Let me start with the target, a DUF1844 domain-containing protein from Actinomycetota; the chain we used may be only one domain of it.

Target: MSGTSSDEARDIAEVPAVEVINTVAVHLLSAAAVKCGLADDPESQLDLDEARKLINALAGLVTASAPELGDHHARALRDGLRTVQLAFREASHFPDEPGKGPGEKWTGPVN

The starting design was an antibody Fv, a heavy chain (H:) and a light chain (L:), each numbered sequentially.

Starting design, both chains: VH: EVQLVESGGGLVQPGKSLKLSCEASGFKFIIYIDHWVRQAPGRGLESVAYILNKRSLKKYADAVKGRFTVSRDNAKNLLFLQMNILKSEDTAMYYCARKFFGIIYWGQGTMVTVSS VL: DIQMTQSPSSLPASLGDRVTINCQASQDVDEYLNWYQQKPGKAPKLLIYYADELADGVPSRFSGSGSGRDSSFTISSLESEDIGSYYCQQTWGFLLTFGPGTKLEIK

The two are predicted to dock like this:
């Protein structure tokens, strides 16, 4: 119990897997949102090639880990994922066919 | 805490214009979608327009396309609805709303009456 | 646009009744569906989000269920303060759409 009041989970060996997964998923979601132009400087930050990579990674992670995350966390992450998928589609000059957009091989078509 | 306050409603003649404002505060995350939703007296809720945070990506209901414009002033945290060529059918309570994941926060509304 | 329908449109009921309102979407909206209560002259009040999660401060007599295209909302035992209009609403897409509403009245 030494010094535990100041101990944020800095040692990865002591961090529960669900917390690691959720932290990574939130980072992927935030980065994807920036690349979809949803942050404070959309004109300089929009990059759909990068957004596609991040959304694909996020969709795979959320889909694979949903059973371990629990319903509340998984629902929020899926909701966020869908938001960036739709933002990606709205920003695209040449929208992907249904089922072919980023993450959609895991989530199915977004509408 | 998220708080939304609408203003700018009032009585206006058909064919005239009106601009609604919504001030948002207390928001801590970067992913949200802002909306205008209206309700005619004795009727149900009808979406008017939406805009993504910090972008000019926006869509309109068919009934208002070409007449209404949604916009945002990011520096002042304000959402606007410019309503041109108003019709009696546009008479409604206008709400701003912000979607934050599954939850939607609502303002209290501002009344717009279009009447001769 | 995702069109929402709702039944019944008007629901007379007695205190203590179990009340169920149904909602249908024109396409699969998964669990991204909310239920609201609205009193005259007031903004909608969120009751249920993600189809079945109770919003803060909402009594446990309210519940929701369903996914995909079909969902339902239930009041297990009607109380007098539950009178008002009820709307389902999808959050699957960016453009929010609402059911036409159900007016709940005491017989």
């Amino acid at each position: 119990m030494s010094g535990t009041s100041s101990d944020e989970a800095r040692d990865i060996a002591e961090v529960p897997a669900v917390e690691v997964i959720n932290t990574v998923a939130v980072h992927l979601l935030s980065a994807a949102a920036v690349k979809c132009g949803l942050a404070d400087d959309p004109e300089s930050q929009l990059d759909l090639d990068e957004a596609r990579k991040l959304i694909n990674a996020l969709a795979g992670l959320v889909t694979a880990s949903a059973p371990e995350l629990g319903d509340h966390h998984a629902r929020a992450l899926r909701d966020g994922l869908r938001t960036v998928q739709l933002a990606f589609r709205e920003a695209s000059h040449f929208p992907d066919e249904p089922g072919k957009g980023p993450g959609e091989k895991w989530t199915g078509p977004v509408n | 805490e998220v708080q939304l306050v609408e203003s700018g409603g009032g009585l206006v003649q058909p064919g005239k214009s009106l601009k609604l404002s919504c001030e948002a505060s207390g928001f801590k995350f970067i992913i949200y979608i802002d909306h205008w939703v209206r309700q005619a007296p004795g009727r149900g809720l009808e979406s008017v327009a939406y805009i993504l945070n910090k972008r000019s990506l926006k869509k309109y209901a068919d009934a208002v396309k070409g007449r209404f414009t949604v916009s945002r002033d990011n520096a002042k945290n304000l959402l606007f609805l410019q309503m041109n060529i108003l019709k009696s059918e546009d008479t409604a309570m206008y709400y701003c709303a912000r979607k934050f994941f599954g939850i939607i926060y609502w303002g209290q509304g501002t009344m717009v009456t279009v009447s001769s | 646009d995702i069109q929402m329908t709702q039944s019944p449109s008007s629901l007379p009921a007695s205190l203590g009744d179990r009340v169920t309102i149904n909602c249908q979407a024109s396409q699969d909206v998964d669990e991204y569906l909310n239920w609201y209560q609205q009193k005259p002259g007031k903004a909608p009040k969120l009751l249920i989000y993600y189809a079945d999660e109770l919003a803060d401060g909402v009594p446990s007599r309210f519940s929701g269920s369903g996914s995909g295209r079909d969902s339902s909302f239930t009041i297990s035992s009607l109380e007098s303060e539950d009178i008002g209009s009820y709307y389902c609403q999808q959050t699957w897409g960016f453009l929010l759409t609402f059911g036409p509403g159900t007016k709940l009245e005491i017989k």

Every structure and every verdict you will hear is a prediction model's opinion of the interface; nothing was measured at the bench.

In the starting model, the antibody sat across helices of the target. H:I31, H:L52 and H:F101 covered a largely nonpolar stretch including target L29, A33, L38, A76 and A87. H:K99 formed a salt bridge with target D79. The light chain crowded around target R75, with L:E31, L:D52 and L:E53 all pairing with its positive charge, while L:Y50 packed on R75 and D79. L:F94 rested on T83, L86, A87 and E90.

## Candidate 1: H:52 and L:50

The first candidate carried two substitutions: H: L to W at position 52 and L: Y to I at position 50. H:L52 had packed on target L38 and A87; L:Y50 had packed on R75 and D79 and hydrogen-bonded to D79. The pair made a far poorer predicted binder, so the parent stayed. The model could not place either new side chain with confidence. One likely factor is that isoleucine has no hydroxyl with which to replace tyrosine's hydrogen bond, but the two effects were not separated.

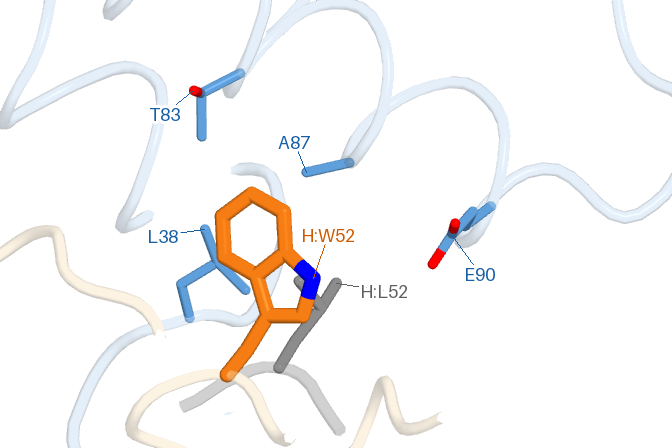
H: L to W at position 52, near target L38, T83, A87 and E90, with the old side chain in gray, the new one in orange and target residues in blue. These views use one predicted model apiece and draw its polar contacts as dashes; some don't hold up in repeat predictions, and the text doesn't count them.

## Candidate 2: H:55 and L:27, 32, 94

Four substitutions came next: H: R to M at position 55, and L: Q to T at 27, Y to S at 32 and F to L at 94. H:R55 had only grazed target P42 and L46, and L:Q27 had brushed N111. L:Y32 had packed on D79 and hydrogen-bonded to its backbone, while L:F94 covered T83, L86, A87 and E90. Predicted affinity decreased, and the parent was kept. H:M55 did pack on L38 and P42, but L:T27 and L:S32 held nothing steadily and L:L94 kept only L86. The smaller light-chain side chains probably covered too little surface.

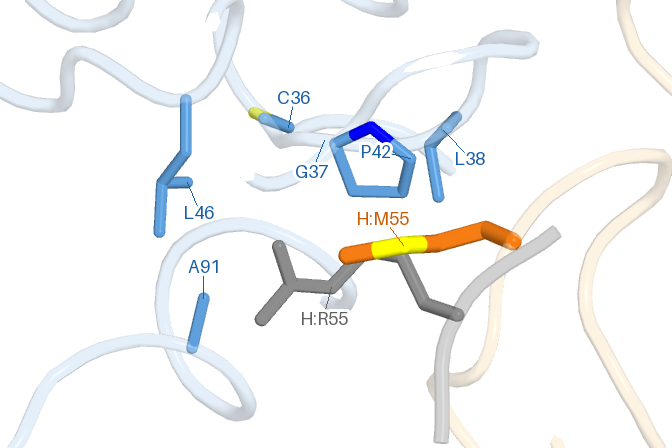
H: R to M at position 55, near target C36, G37, L38, P42, L46 and A91.

## Candidate 3: H:54 and L:31

Here we had H: K to P at position 54 and L: E to F at position 31. H:K54 had packed on target P42; L:E31 had made a salt bridge with R75. Predicted binding was far stronger, and both substitutions went into the new parent. H:P54 made no steady contact, while L:F31 packed on R75 and R78. L:Y50 gained a backbone hydrogen bond to R75, and H:G102 lost its own to D79. Perhaps the aromatic ring used the arginines' carbon chains, with L:D52 and L:E53 still answering R75's charge. The proline's share is unknown.

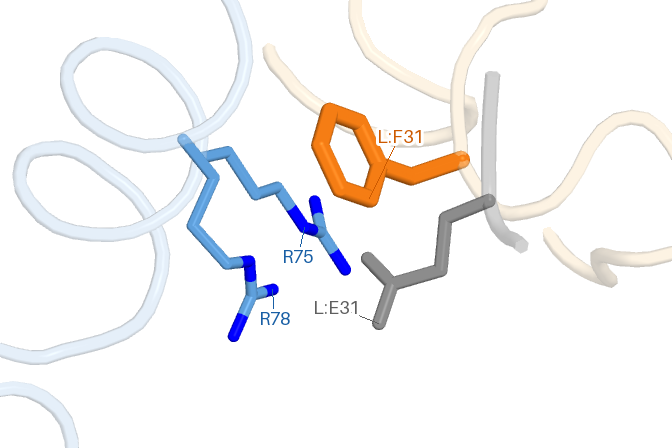
L: E to F at position 31, near target R75 and R78.

## Candidate 4: H:31, 55 and L:31, 94

This candidate combined H: I to Q at position 31 and R to K at 55 with L: F to L at 31 and F to Y at 94. In the parent, H:I31 packed on target L29 and A33, H:R55 skimmed P42, E43 and L46, L:F31 lay on R75 and R78, and L:F94 covered T83 and L86. The result was a far weaker predicted binder, and the parent held. None of the four new side chains had a trustworthy placement. Polar glutamine seems a poor match for L29 and A33, though any of the four could have contributed.

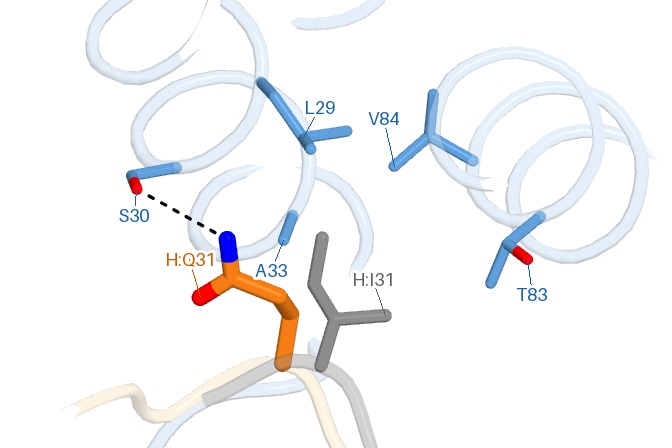
H: I to Q at position 31, near target L29, S30, A33, T83 and V84.

## Candidate 5: H:102 and L:53, 91, 94

Four more: H: G to E at position 102, and L: E to Y at 53, T to V at 91 and F to P at 94. H:G102 had lightly touched target D79, and L:T91 had lightly touched R82. L:E53 held H72 by a hydrogen bond and R75 by a salt bridge; L:F94 packed on T83 and L86. Predicted affinity fell sharply, leaving the parent in place. L:Y53 packed on D71, H72 and R75 and hydrogen-bonded to H72's backbone, and L:Y32 and L:Y49 gained hydrogen bonds. But L:P94 kept only L86, and H:E102 brought negative charge near D79, a plausible source of repulsion.

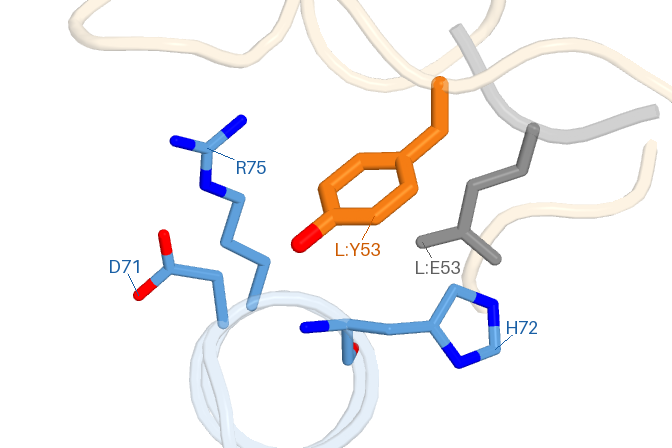
L: E to Y at position 53, near target D71, H72 and R75.

## Candidate 6: L:50

Now a single substitution, L: Y to R at position 50. The tyrosine had packed on target R75, A76 and D79, with a side-chain hydrogen bond to D79 and a backbone one to R75. This was a far poorer predicted binder than the parent, which stayed. The arginine had no confident position. Although D79 might welcome a positive charge, R75 next to it probably would not.

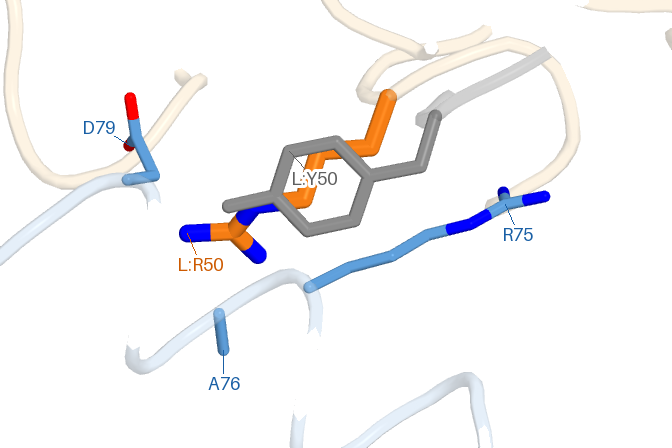
L: Y to R at position 50, near target R75, A76 and D79.

## Candidate 7: H:101

Another single substitution followed: H: F to D at position 101. The phenylalanine had packed on target L29, A76 and G80. Predicted binding became far weaker, and the parent was retained. The aspartate found no steady contact, although L:Y49 gained packing on H72. A small charged group likely cannot replace a large nonpolar ring here.

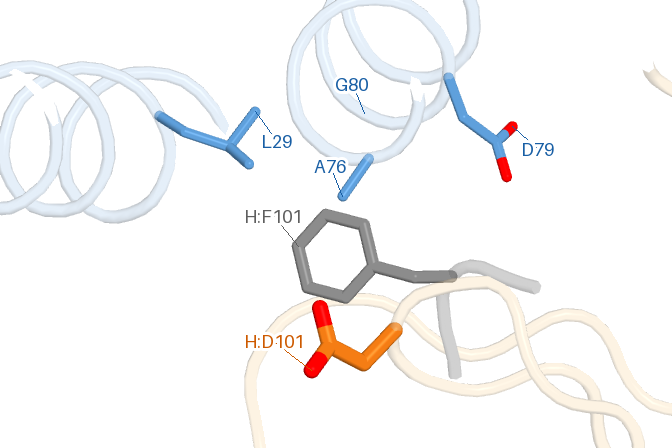
H: F to D at position 101, near target L29, A76, D79 and G80.

## Candidate 8: H:52 and H:101

We stayed on the heavy chain, with L to D at position 52 and F to L at position 101. H:L52 had packed on target L38 and T83, and H:F101 on L29, A76 and G80. Again predicted affinity dropped heavily, and the parent was unchanged. H:D52 touched nothing steadily, H:L101 packed only on D79, and H:K99 lost its salt bridge with D79. Aspartate's charge probably suits L38 badly, but this candidate alone could not apportion the damage.

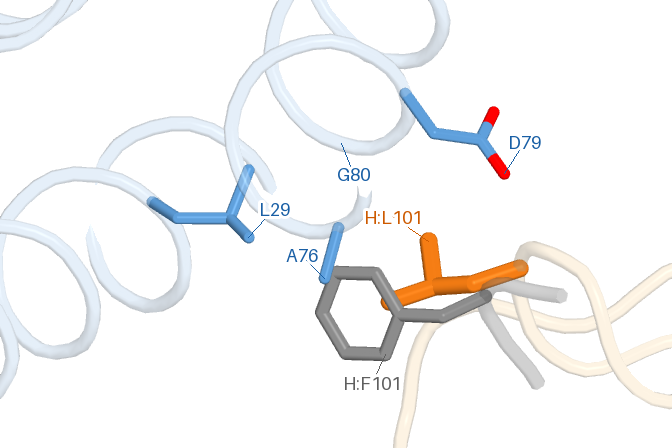
H: F to L at position 101, from the candidate that also changed H:52, near target L29, A76, D79 and G80.

## Candidate 9: H:101 alone

This one isolated H: F to L at position 101, with the same phenylalanine contacts at stake: target L29, A76 and G80. It was a poorer predicted binder, though the fall was smaller than for the previous pair, and the parent stayed. Leucine kept only A76. It is nonpolar but smaller and lacks the ring, so lost coverage is the likely reason.

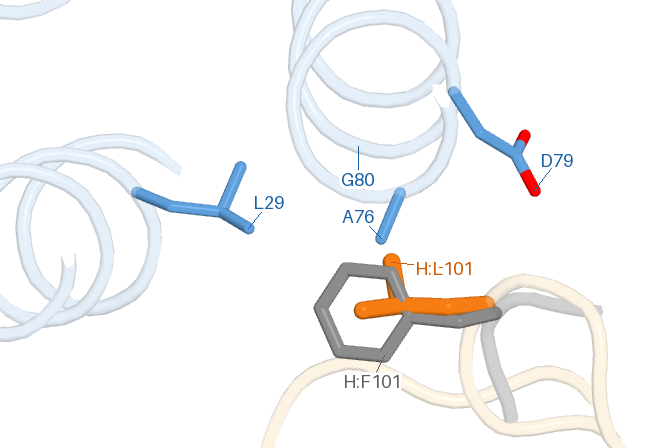
H: F to L at position 101 as a lone substitution, near target L29, A76, D79 and G80.

## Candidate 10: L:50 again

L: Y to K at position 50 put at risk the tyrosine's packing on target R75, A76 and D79 and its hydrogen bonds. Predicted binding was far weaker, and the parent remained. Lysine, like arginine before it, had no confident placement. A second positive charge beside R75 remains a reasonable suspect.

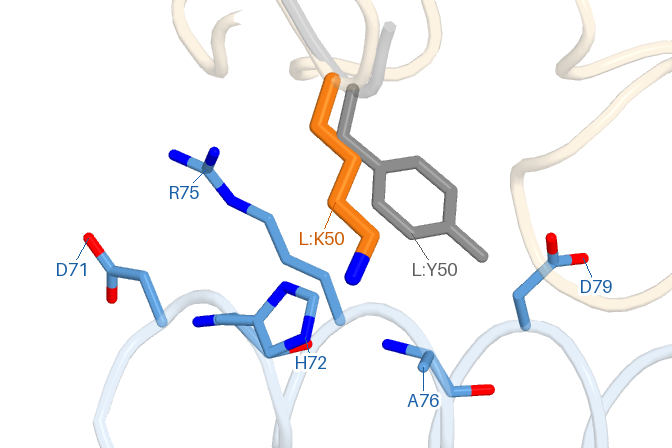
L: Y to K at position 50, laid onto the earlier design's pose, near target D71, H72, R75, A76 and D79.

## Candidate 11: H:57

Next came H: L to M at position 57, where the leucine had packed on target E90. Predicted affinity increased, and methionine joined the parent. It reached L86 and A87 as well as E90. Its longer, flexible nonpolar chain probably explains the extra coverage.

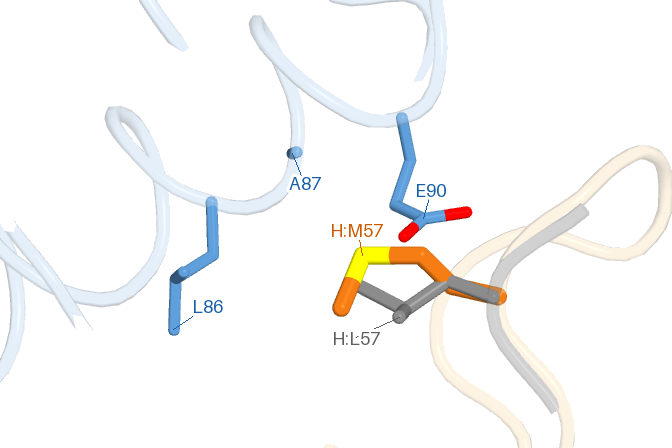
H: L to M at position 57, near target L86, A87 and E90.

## Candidate 12: H:52 and L:32, 50, 52

This candidate had H: L to F at position 52, and L: Y to G at 32, Y to F at 50 and D to R at 52. H:L52 had packed on target L38 and T83, L:Y32 on D79, and L:Y50 on R75, A76 and D79 with its hydrogen bonds; L:D52 had a salt bridge with R75. It proved a far poorer predicted binder, and the parent stood. No new side chain was placed confidently. Arginine at L:52 would set positive charge against R75, but the four effects cannot be untangled.

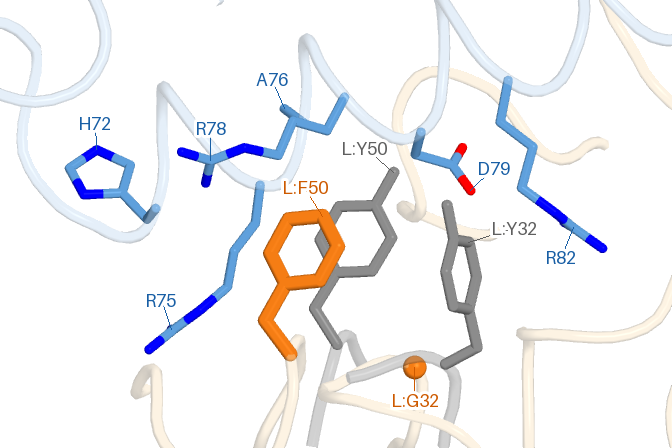
L: Y to F at position 50 and Y to G at position 32, near target H72, R75, A76, R78, D79 and R82.

## Candidate 13: L:53, 92, 93, 96

All four substitutions were in the light chain: E to F at position 53, W to F at 92, G to N at 93 and L to I at 96. L:E53 had bonded to target H72 and R75, and L:W92 had packed on R82 with a backbone hydrogen bond to it; the other two had no steady contact. Predicted binding was stronger, and all four became part of the parent. L:F53 packed on D71, H72 and R75, while L:F92 kept its predecessor's contacts. H:F29 gained packing on V26 and L29, and H:N53 a hydrogen bond to G37's backbone. Aromatic packing may have repaid the lost salt bridge, but the credit belongs to the group.

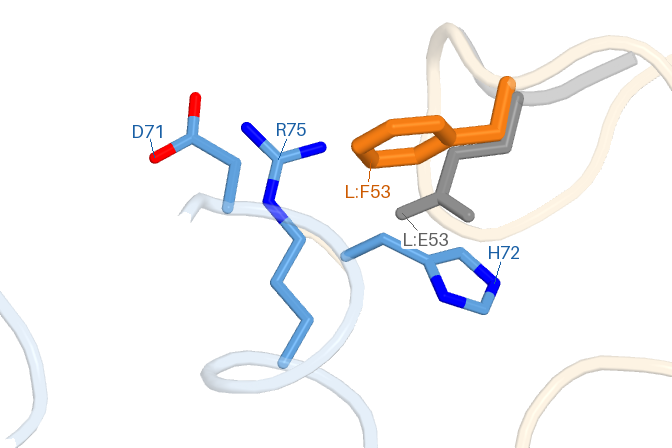
L: E to F at position 53, near target D71, H72 and R75.

## Candidate 14: H:102 and L:53

Two substitutions here: H: G to V at position 102 and L: F to Y at position 53. The glycine had barely met target D79; the phenylalanine had packed on D71, H72 and R75. Predicted affinity decreased greatly, so the parent was kept. L:Y53 gained hydrogen bonds to D71 and to H72's backbone, yet H:F29 lost V26 and L29, and H:I31 lost T83. The contacts don't show why the fall was so large.

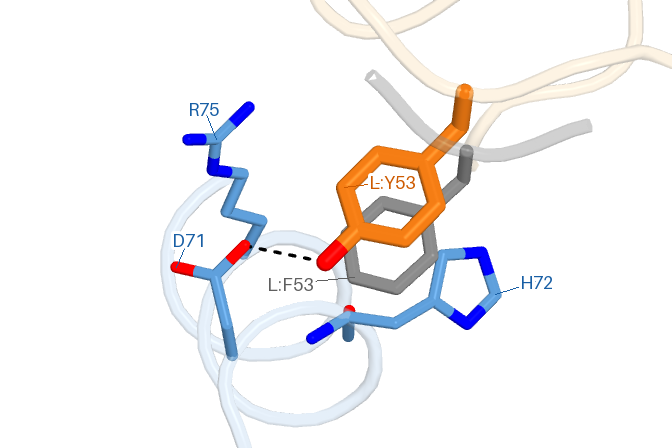
L: F to Y at position 53, near target D71, H72 and R75.

## Candidate 15: L:49

The last candidate was L: Y to I at position 49, a framework tyrosine that packed on and hydrogen-bonded to target H72. It was a poorer predicted binder, and the parent stayed. Isoleucine made no steady contact, and H:F29 again lost V26 and L29. Isoleucine's inability to form that side-chain hydrogen bond is a likely part of the reason.

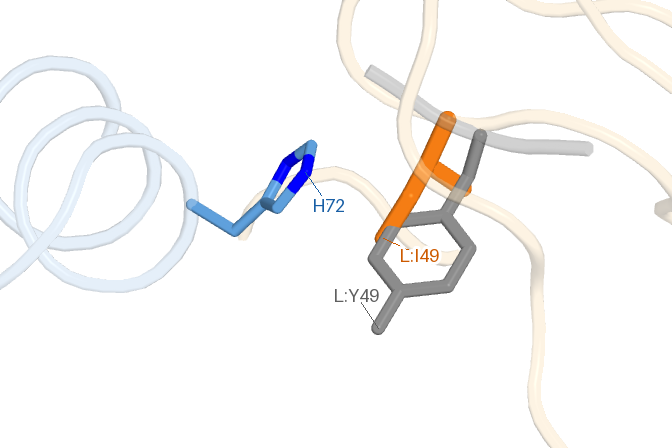
L: Y to I at position 49, near target H72.

## What this target wants

The parent from candidate 13 therefore finished as the best design, a far stronger predicted binder than the start.

Final design, both chains: VH: EVQLVESGGGLVQPGKSLKLSCEASGFKFIIYIDHWVRQAPGRGLESVAYILNPRSMKKYADAVKGRFTVSRDNAKNLLFLQMNILKSEDTAMYYCARKFFGIIYWGQGTMVTVSS VL: DIQMTQSPSSLPASLGDRVTINCQASQDVDFYLNWYQQKPGKAPKLLIYYADFLADGVPSRFSGSGSGRDSSFTISSLESEDIGSYYCQQTFNFLITFGPGTKLEIK

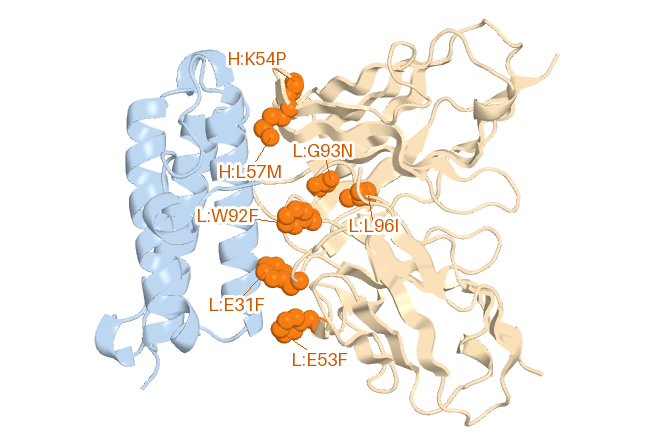
The whole final complex, with the target in pale blue, the binder in pale orange and the side chains that differ from the start as orange spheres.

The predictions favor a nonpolar heavy-chain surface against target L29, A33, L38, A76, T83, L86 and A87. Phenylalanine at H:101 and methionine at H:57 have the clearest support, from single substitutions. Isoleucine at H:31 and leucine at H:52 look suitable, but their replacements were tested only in groups.

Around H72, R75 and D79, the predictions favor tyrosine at L:49 and L:50. Arginine and lysine each failed alone at L:50, so added positive charge there is best avoided. Phenylalanines at L:31 and L:53 arrived in improved groups, so their individual value is unproven. Keeping H:K99 opposite D79 and L:D52 opposite R75 makes sense on charge, though neither was tested alone. Finally, be wary of shrinking L:F94 or building out from H:G102: every candidate that did so was predicted to bind worse, always with other changes alongside.